Side-Chain Changes in a Minibinder Directed at a Bacterial GGDEF Protein

The target is a bacterial GGDEF domain-containing protein, a member of a family known for making the second messenger cyclic di-GMP. The site combines a helical stretch near its amino terminus with a neighboring surface of helices, loops and strands. All structures here are computed, and every statement about binding is a prediction from a modeled interface rather than a measurement.

Target sequence: MKQELKIIKRENRELKNEIERLKELVTIDFLTQVYNRHAFSHFLKSACKEVKWTAEHMSRRQRREYFSLLLVDIDDFKKFNDKFGHLYGDKILKKVAKFLKGSVREFDIMARWGGEEFVIILQEATLGQAKKRAEIILKNAQKKLPVTFSIGIIESNPRYSATQIFKKVDRALYAAKSRGKNQIIIV

The starting binder, a 66-residue minibinder with three helices, has this sequence: MTELDREFARGLSEIFGANPGDEAIQKALDFYQSFALRNGATEAERRRLRKYLVIAAMKHVLKARQ

Here is the predicted structure of the unmutated complex.
């Protein structure tokens, strides 16, 4: 009881310090008002560490820290900018961000990774579950947006660092684009 | 999510929904401490609860900056 309280109080102080550190490092993408690349990199690195920790300390059946990573790219975005100008492209980015934000759950994490790229951590989602979610995203995008997406998906693996998992999902995204866009490729 | 996780998440939602600004973060930290102790949360459970708290807290911070 006293030892448990001591441990939890230490965890609480570390938690407070982490939040304060994040407040200093986290910036939002001003256009889309989602996390920026730097904030997402922190969350991805942390998620990979937790996957590794659970693999080292828990049986597979007990693990809750697995996730899936989606890398989403707006199809033909450069064409839209070239034809209609950057102001229209900015409107598309805002619409896409709002649409994707409505497609994730409370503890999922979404950010703008680059010009037309978005990244999502789907907590406690297997590869199959993430694929189903991405299929819904593509279907709903056809109804609500003037653009389509190409999507790469990978499930977490305790053997993969954040750098490794991102490199793998990036290759899947490239394949989706090469195979005709408006589709999902899983790793 | 376990039922423990869902109960904790609901508590976080109530705290951040009712309290603007940085006061909410301290209330969430106090809630974590009492909740984890009261439920005898294991180390694995506490890691998940802390993850949820960080995510919820940062969403609260982002909302305040908009």

The binder's second and third helices lie along the target's helical stretch, which includes Ile8, Glu11, Asn12, Leu15 and Ile19. The third also reaches target Glu50, Trp53 and Ile109, and shares target Phe107 with the first. Each design makes one mutation in the binder and is compared with the template, the best sequence up to that point.

The first design, L29R, replaces a leucine in the second helix that lies against target Asn12, Leu15 and Lys16 and hydrogen bonds to Asn12 through its backbone. Predicted affinity is essentially unchanged, and the template stays. Arginine adds hydrogen bonds to Asn12 but leaves Leu15, so the polar gain may be offset by lost nonpolar contact.

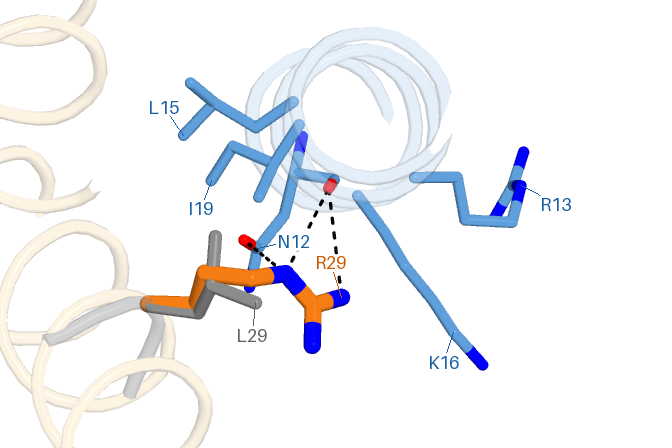
L29R near target Asn12, Leu15 and Lys16, with the old side chain in gray, the new one in orange and target residues in blue. In every panel, a dashed line is a polar contact in that particular model; the text follows the consensus of the predictions, so the two can differ.

R50H alters a third-helix arginine that forms a salt bridge with target Glu11 and touches Leu15. The design ranks about level with the template and is not adopted. Histidine retains only the Leu15 contact, which suggests that this salt bridge contributes little on balance.

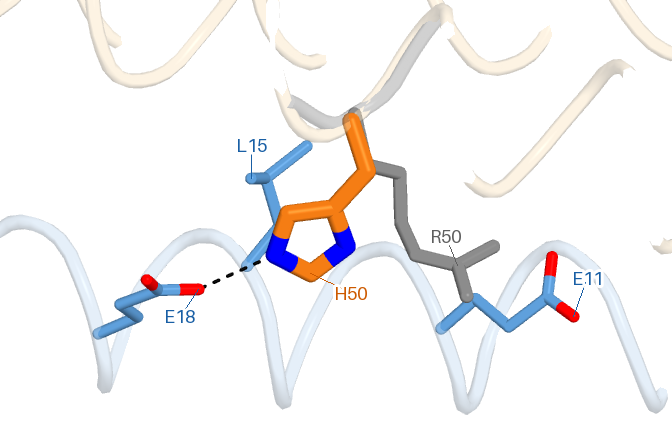
R50H with target Glu11, Leu15 and Glu18.

In the first helix, A9V enlarges an alanine resting on target Phe107. The mutation is computed to be neutral and is set aside. Valine meets the same ring and finds no new partner, so its extra methyl groups apparently add little.

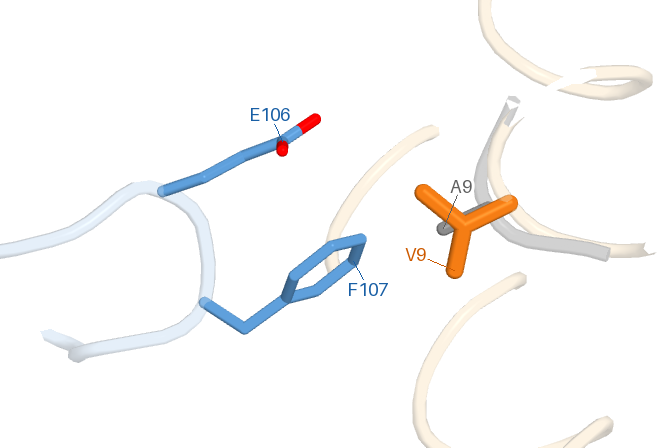
A9V beside target Glu106 and Phe107.

Binder Ala44, early in the third helix, touches target Trp53 and Met58. With A44K, no appreciable change in affinity is expected, and the alanine stays. Lysine keeps Trp53 but exchanges Met58 for target Arg63, hydrogen bonding to its backbone, in what seems an even trade.

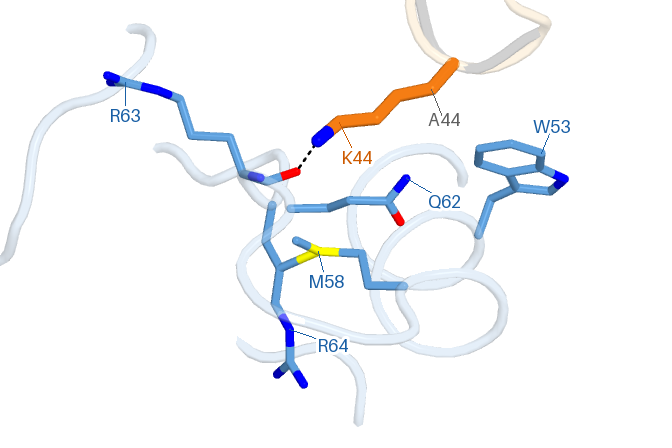
A44K among target Trp53, Met58, Arg63 and Arg64.

S13T changes a first-helix serine that has no steady contact with the target. It performs much like the template in silico and is not retained. Threonine only grazes target Glu106, probably too lightly to matter.

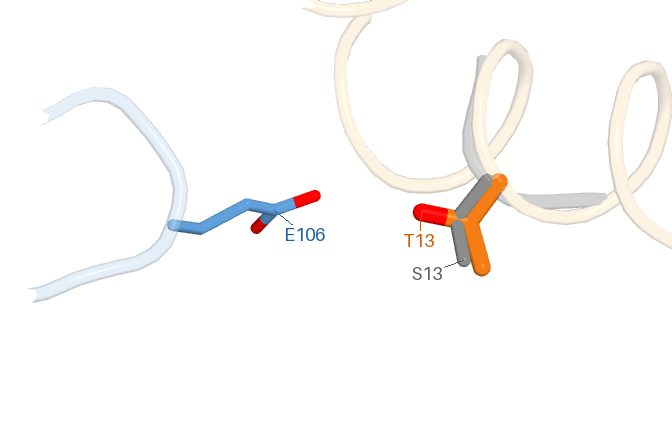
S13T and target Glu106.

Y52L removes an aromatic ring from the third helix where it meets target Phe107. The ranking hardly moves, and the template keeps its tyrosine. Leucine also lies against Phe107, implying that an aliphatic group can supply this nonpolar contact about as well as a ring.

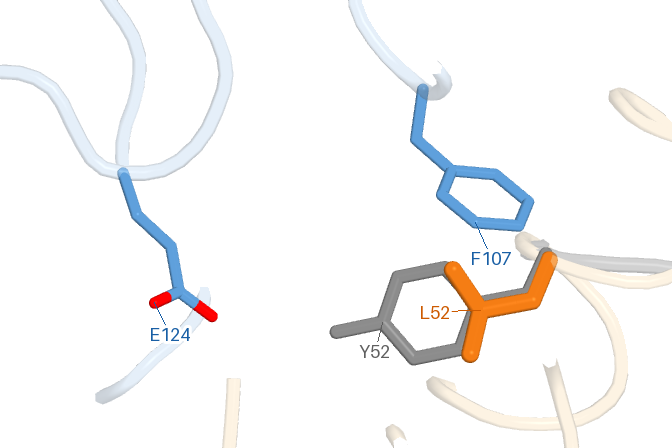
Y52L with target Phe107 and Glu124.

Binder Tyr32, in the second helix, hydrogen bonds to target Glu11 and touches Leu15. Y32W is predicted to bind far more tightly and becomes the template. Tryptophan gives up the hydrogen bond but spreads across target Ile8, Glu11, Asn12 and Leu15, and its broader ring probably buries more of the helix face. Nearby contacts shift as well: binder Gln26 gains a hydrogen bond to target Lys16, binder Arg50 gains a salt bridge with target Glu18, and binder Leu29 loses its hold on Asn12.

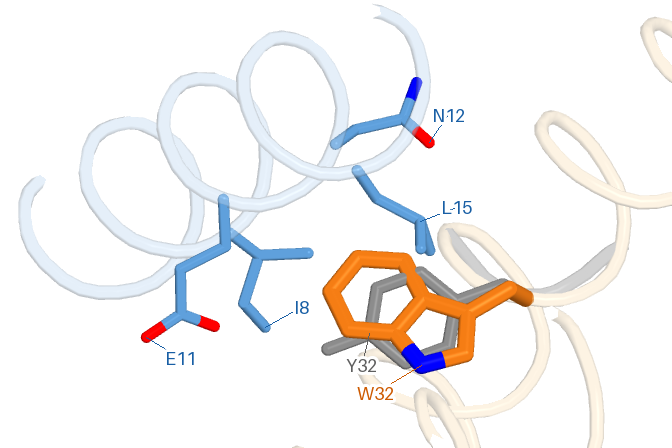
Y32W against target Ile8, Glu11, Asn12 and Leu15.

L29K is made on this template, in which the leucine touches only target Leu15 and Lys16. The mutation is computed to be unfavorable and is discarded. Lysine keeps both contacts and reaches target Ile19, but binder Gln26 loses its bond to Lys16. A likely cost is that the new charge sits beside the target's own lysine with no hydrogen bond to compensate.

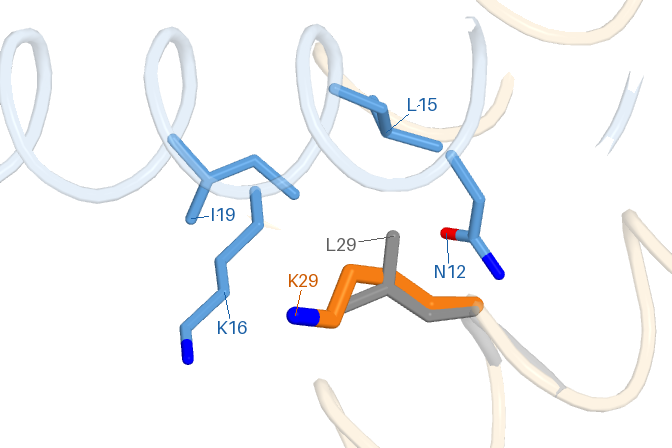
L29K near target Asn12, Leu15, Lys16 and Ile19.

R50Q replaces the arginine that now forms salt bridges with target Glu14 and Glu18 while touching Leu15. The mutation is expected to enhance affinity and is carried forward, making the template Y32W+R50Q. Glutamine keeps only the Leu15 contact, so the contacts alone do not explain the gain. Possibly the salt bridges fail to repay the cost of desolvating and immobilizing a long charged side chain.

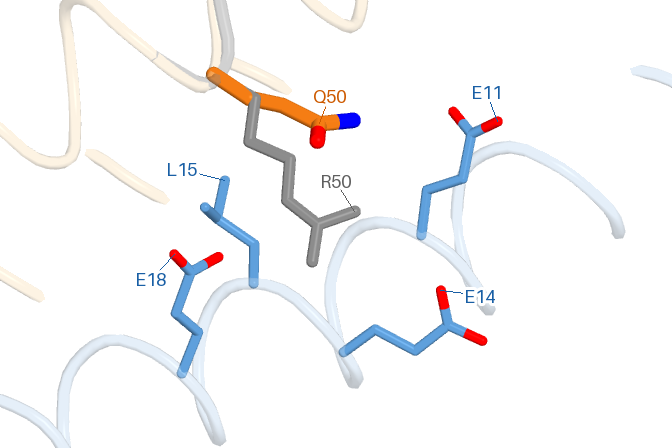
R50Q with target Glu11, Glu14, Leu15 and Glu18.

Binder Ile55, midway along the third helix, sits against target Phe107 and Ile109. I55V underperforms by a wide margin in silico, and isoleucine is kept. Valine touches the same residues, so no partner is lost, but a side chain one carbon shorter may fill this hydrophobic patch less snugly.

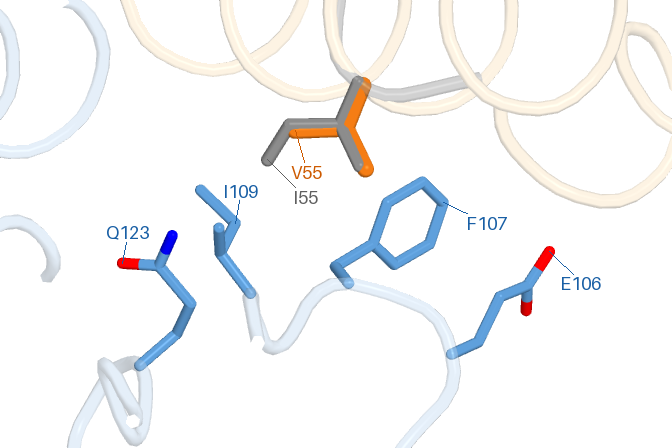
I55V beside target Phe107, Ile109 and Gln123.

I55Y puts an aromatic side chain in place of the same isoleucine, next to target Phe107 and Ile109. This design ranks far worse and is dropped. Tyrosine preserves those contacts, reaches target Phe43 and hydrogen bonds to Gln123. The additional partners evidently do not compensate, perhaps because a rigid ring fits the space poorly.

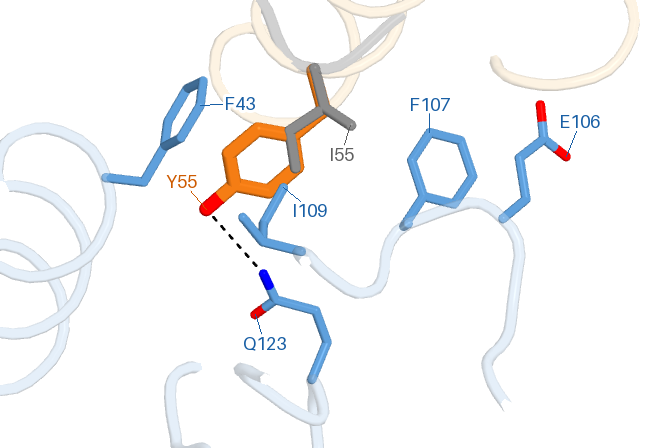
I55Y among target Phe43, Phe107, Ile109 and Gln123.

R47K exchanges one positive residue for another in the third helix, where the arginine forms a salt bridge with target Glu50 and lies against Trp53. It is expected to reduce affinity sharply, so the template stands. Lysine still touches Trp53 but loses the salt bridge. Arginine's longer reach and flat guanidinium group probably allow it to engage the carboxylate and the ring together.

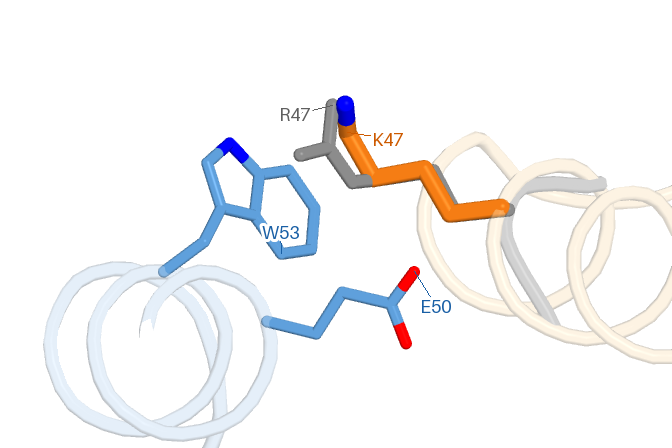
R47K with target Glu50 and Trp53.

L29R is next made on the Y32W+R50Q template, whose leucine contacts target Leu15 and Lys16. The design outperforms that template in silico and replaces it. Arginine hydrogen bonds to target Asn12 through both side chain and backbone, and lies along Asn12, Leu15, Lys16 and Ile19. Binder Gln50 also gains a hydrogen bond to the backbone of target Glu11.

The same mutation was neutral in the starting binder, where leucine already touched Asn12 and arginine gave up Leu15. Here it restores the former contact and keeps the latter, which may explain the difference. Lysine did not engage Asn12, so the benefit seems to come from arginine's hydrogen bonding rather than positive charge alone.

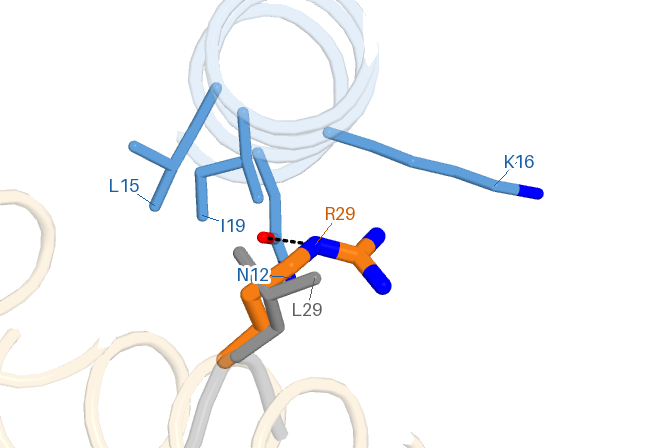
L29R alongside target Asn12, Leu15, Lys16 and Ile19.

Binder Arg46, in the third helix, lies against target Ile8 and Glu11 and forms a salt bridge with the latter. R46L is predicted to bind much more weakly and is not kept. Leucine only brushes Ile8, the salt bridge disappears, and binder Gln50 loses its bond to the Glu11 backbone. The position appears to need both the length and the charge of arginine, although this mutation cannot separate the two.

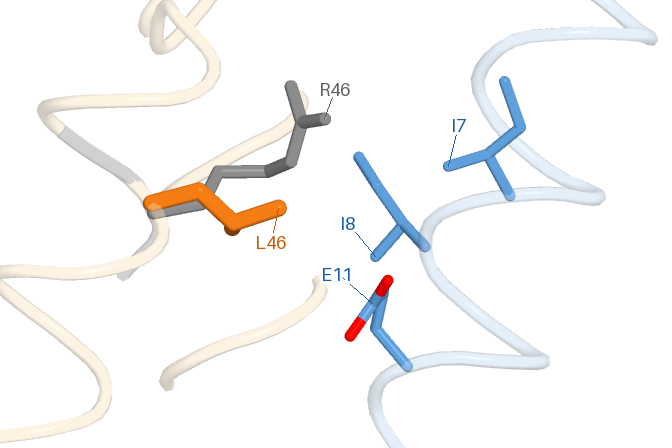
R46L near target Ile7, Ile8 and Glu11.

I55W introduces tryptophan where binder Ile55 meets target Phe107 and Ile109. The mutation is computed to be strongly unfavorable, leaving the template unchanged. The indole adds contacts with target Phe43 and Gln123, while binder Arg48 shifts from target Arg64 to the similarly positive Arg63. Together with the valine and tyrosine results, this suggests a space closely matched to isoleucine, where neither less nor more bulk fits well.

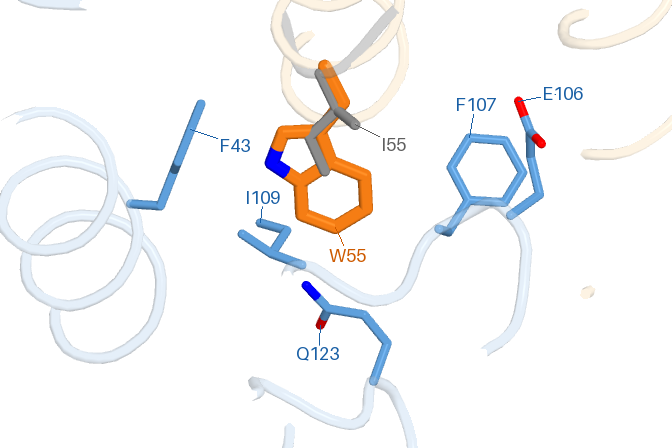
I55W among target Phe43, Phe107, Ile109 and Gln123.

D22E lengthens a second-helix aspartate that forms a salt bridge with target Lys23 and sits near the like charge of target Glu20. Predicted binding is about the same, and the aspartate remains. Glutamate maintains the bridge and is no longer close to Glu20, so that apparent repulsion is probably minor.

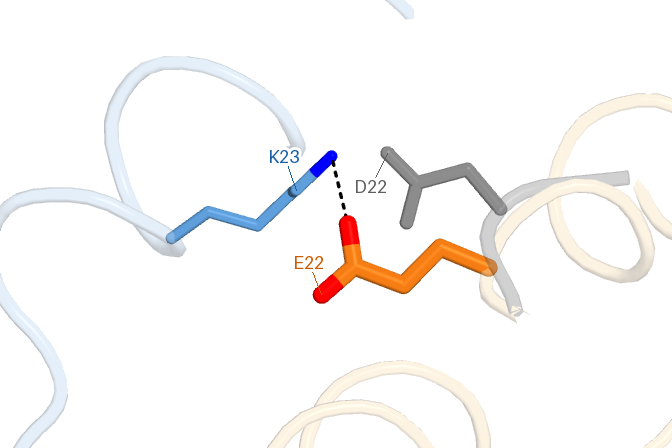
D22E and target Lys23.

Q50K returns a positive charge to the position where binder glutamine touches target Leu15 and hydrogen bonds to the Glu11 backbone. The design ranks worse and is not adopted. Lysine retains Leu15 but loses the hydrogen bond and forms no salt bridge. Since glutamine also ranked above arginine, a neutral polar residue seems to suit this position once Trp32 is present in the binder; histidine, which made no difference, was tried only before that mutation.

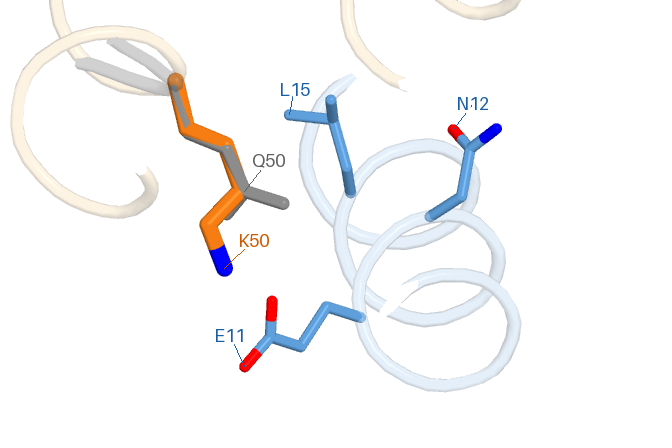
Q50K with target Glu11, Asn12 and Leu15.

The best design overall is L29R+Y32W+R50Q, which ranks far better than the starting binder and has a confidently predicted interface. Its sequence is: MTELDREFARGLSEIFGANPGDEAIQKARDFWQSFALRNGATEAERRRLQKYLVIAAMKHVLKARQ

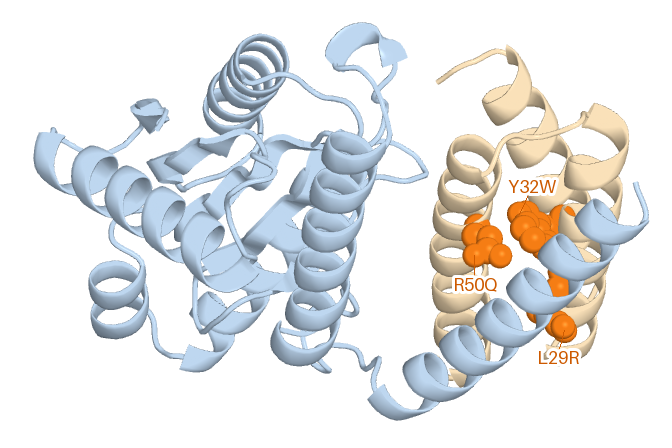
The final complex, with the target in pale blue, the binder in pale orange and the side chains that differ from the start as orange spheres.

Along the target's amino-terminal helix, the predictions favor a broad aromatic side chain at binder position 32, where tryptophan covers Ile8, Glu11 and Asn12. With that in place they favor neutral glutamine at position 50, against target Leu15, and with both present, arginine at position 29 to hydrogen bond with target Asn12. Three original binder residues also appear to carry the interface: Arg46 paired with target Glu11, Arg47 engaging target Glu50 and Trp53, and Ile55 fitted against target Phe107 and Ile109. Binder positions 9, 13, 22, 44 and 52 each tolerate the one alternative tried, without predicted gain.

The predictions argue against lysine at binder positions 29, 47 and 50, leucine at 46, and either valine or a large aromatic residue at 55. More generally, they favor side chains whose shape and reach suit the local surface, since neither extra contacts nor a salt bridge reliably improves modeled binding to this target.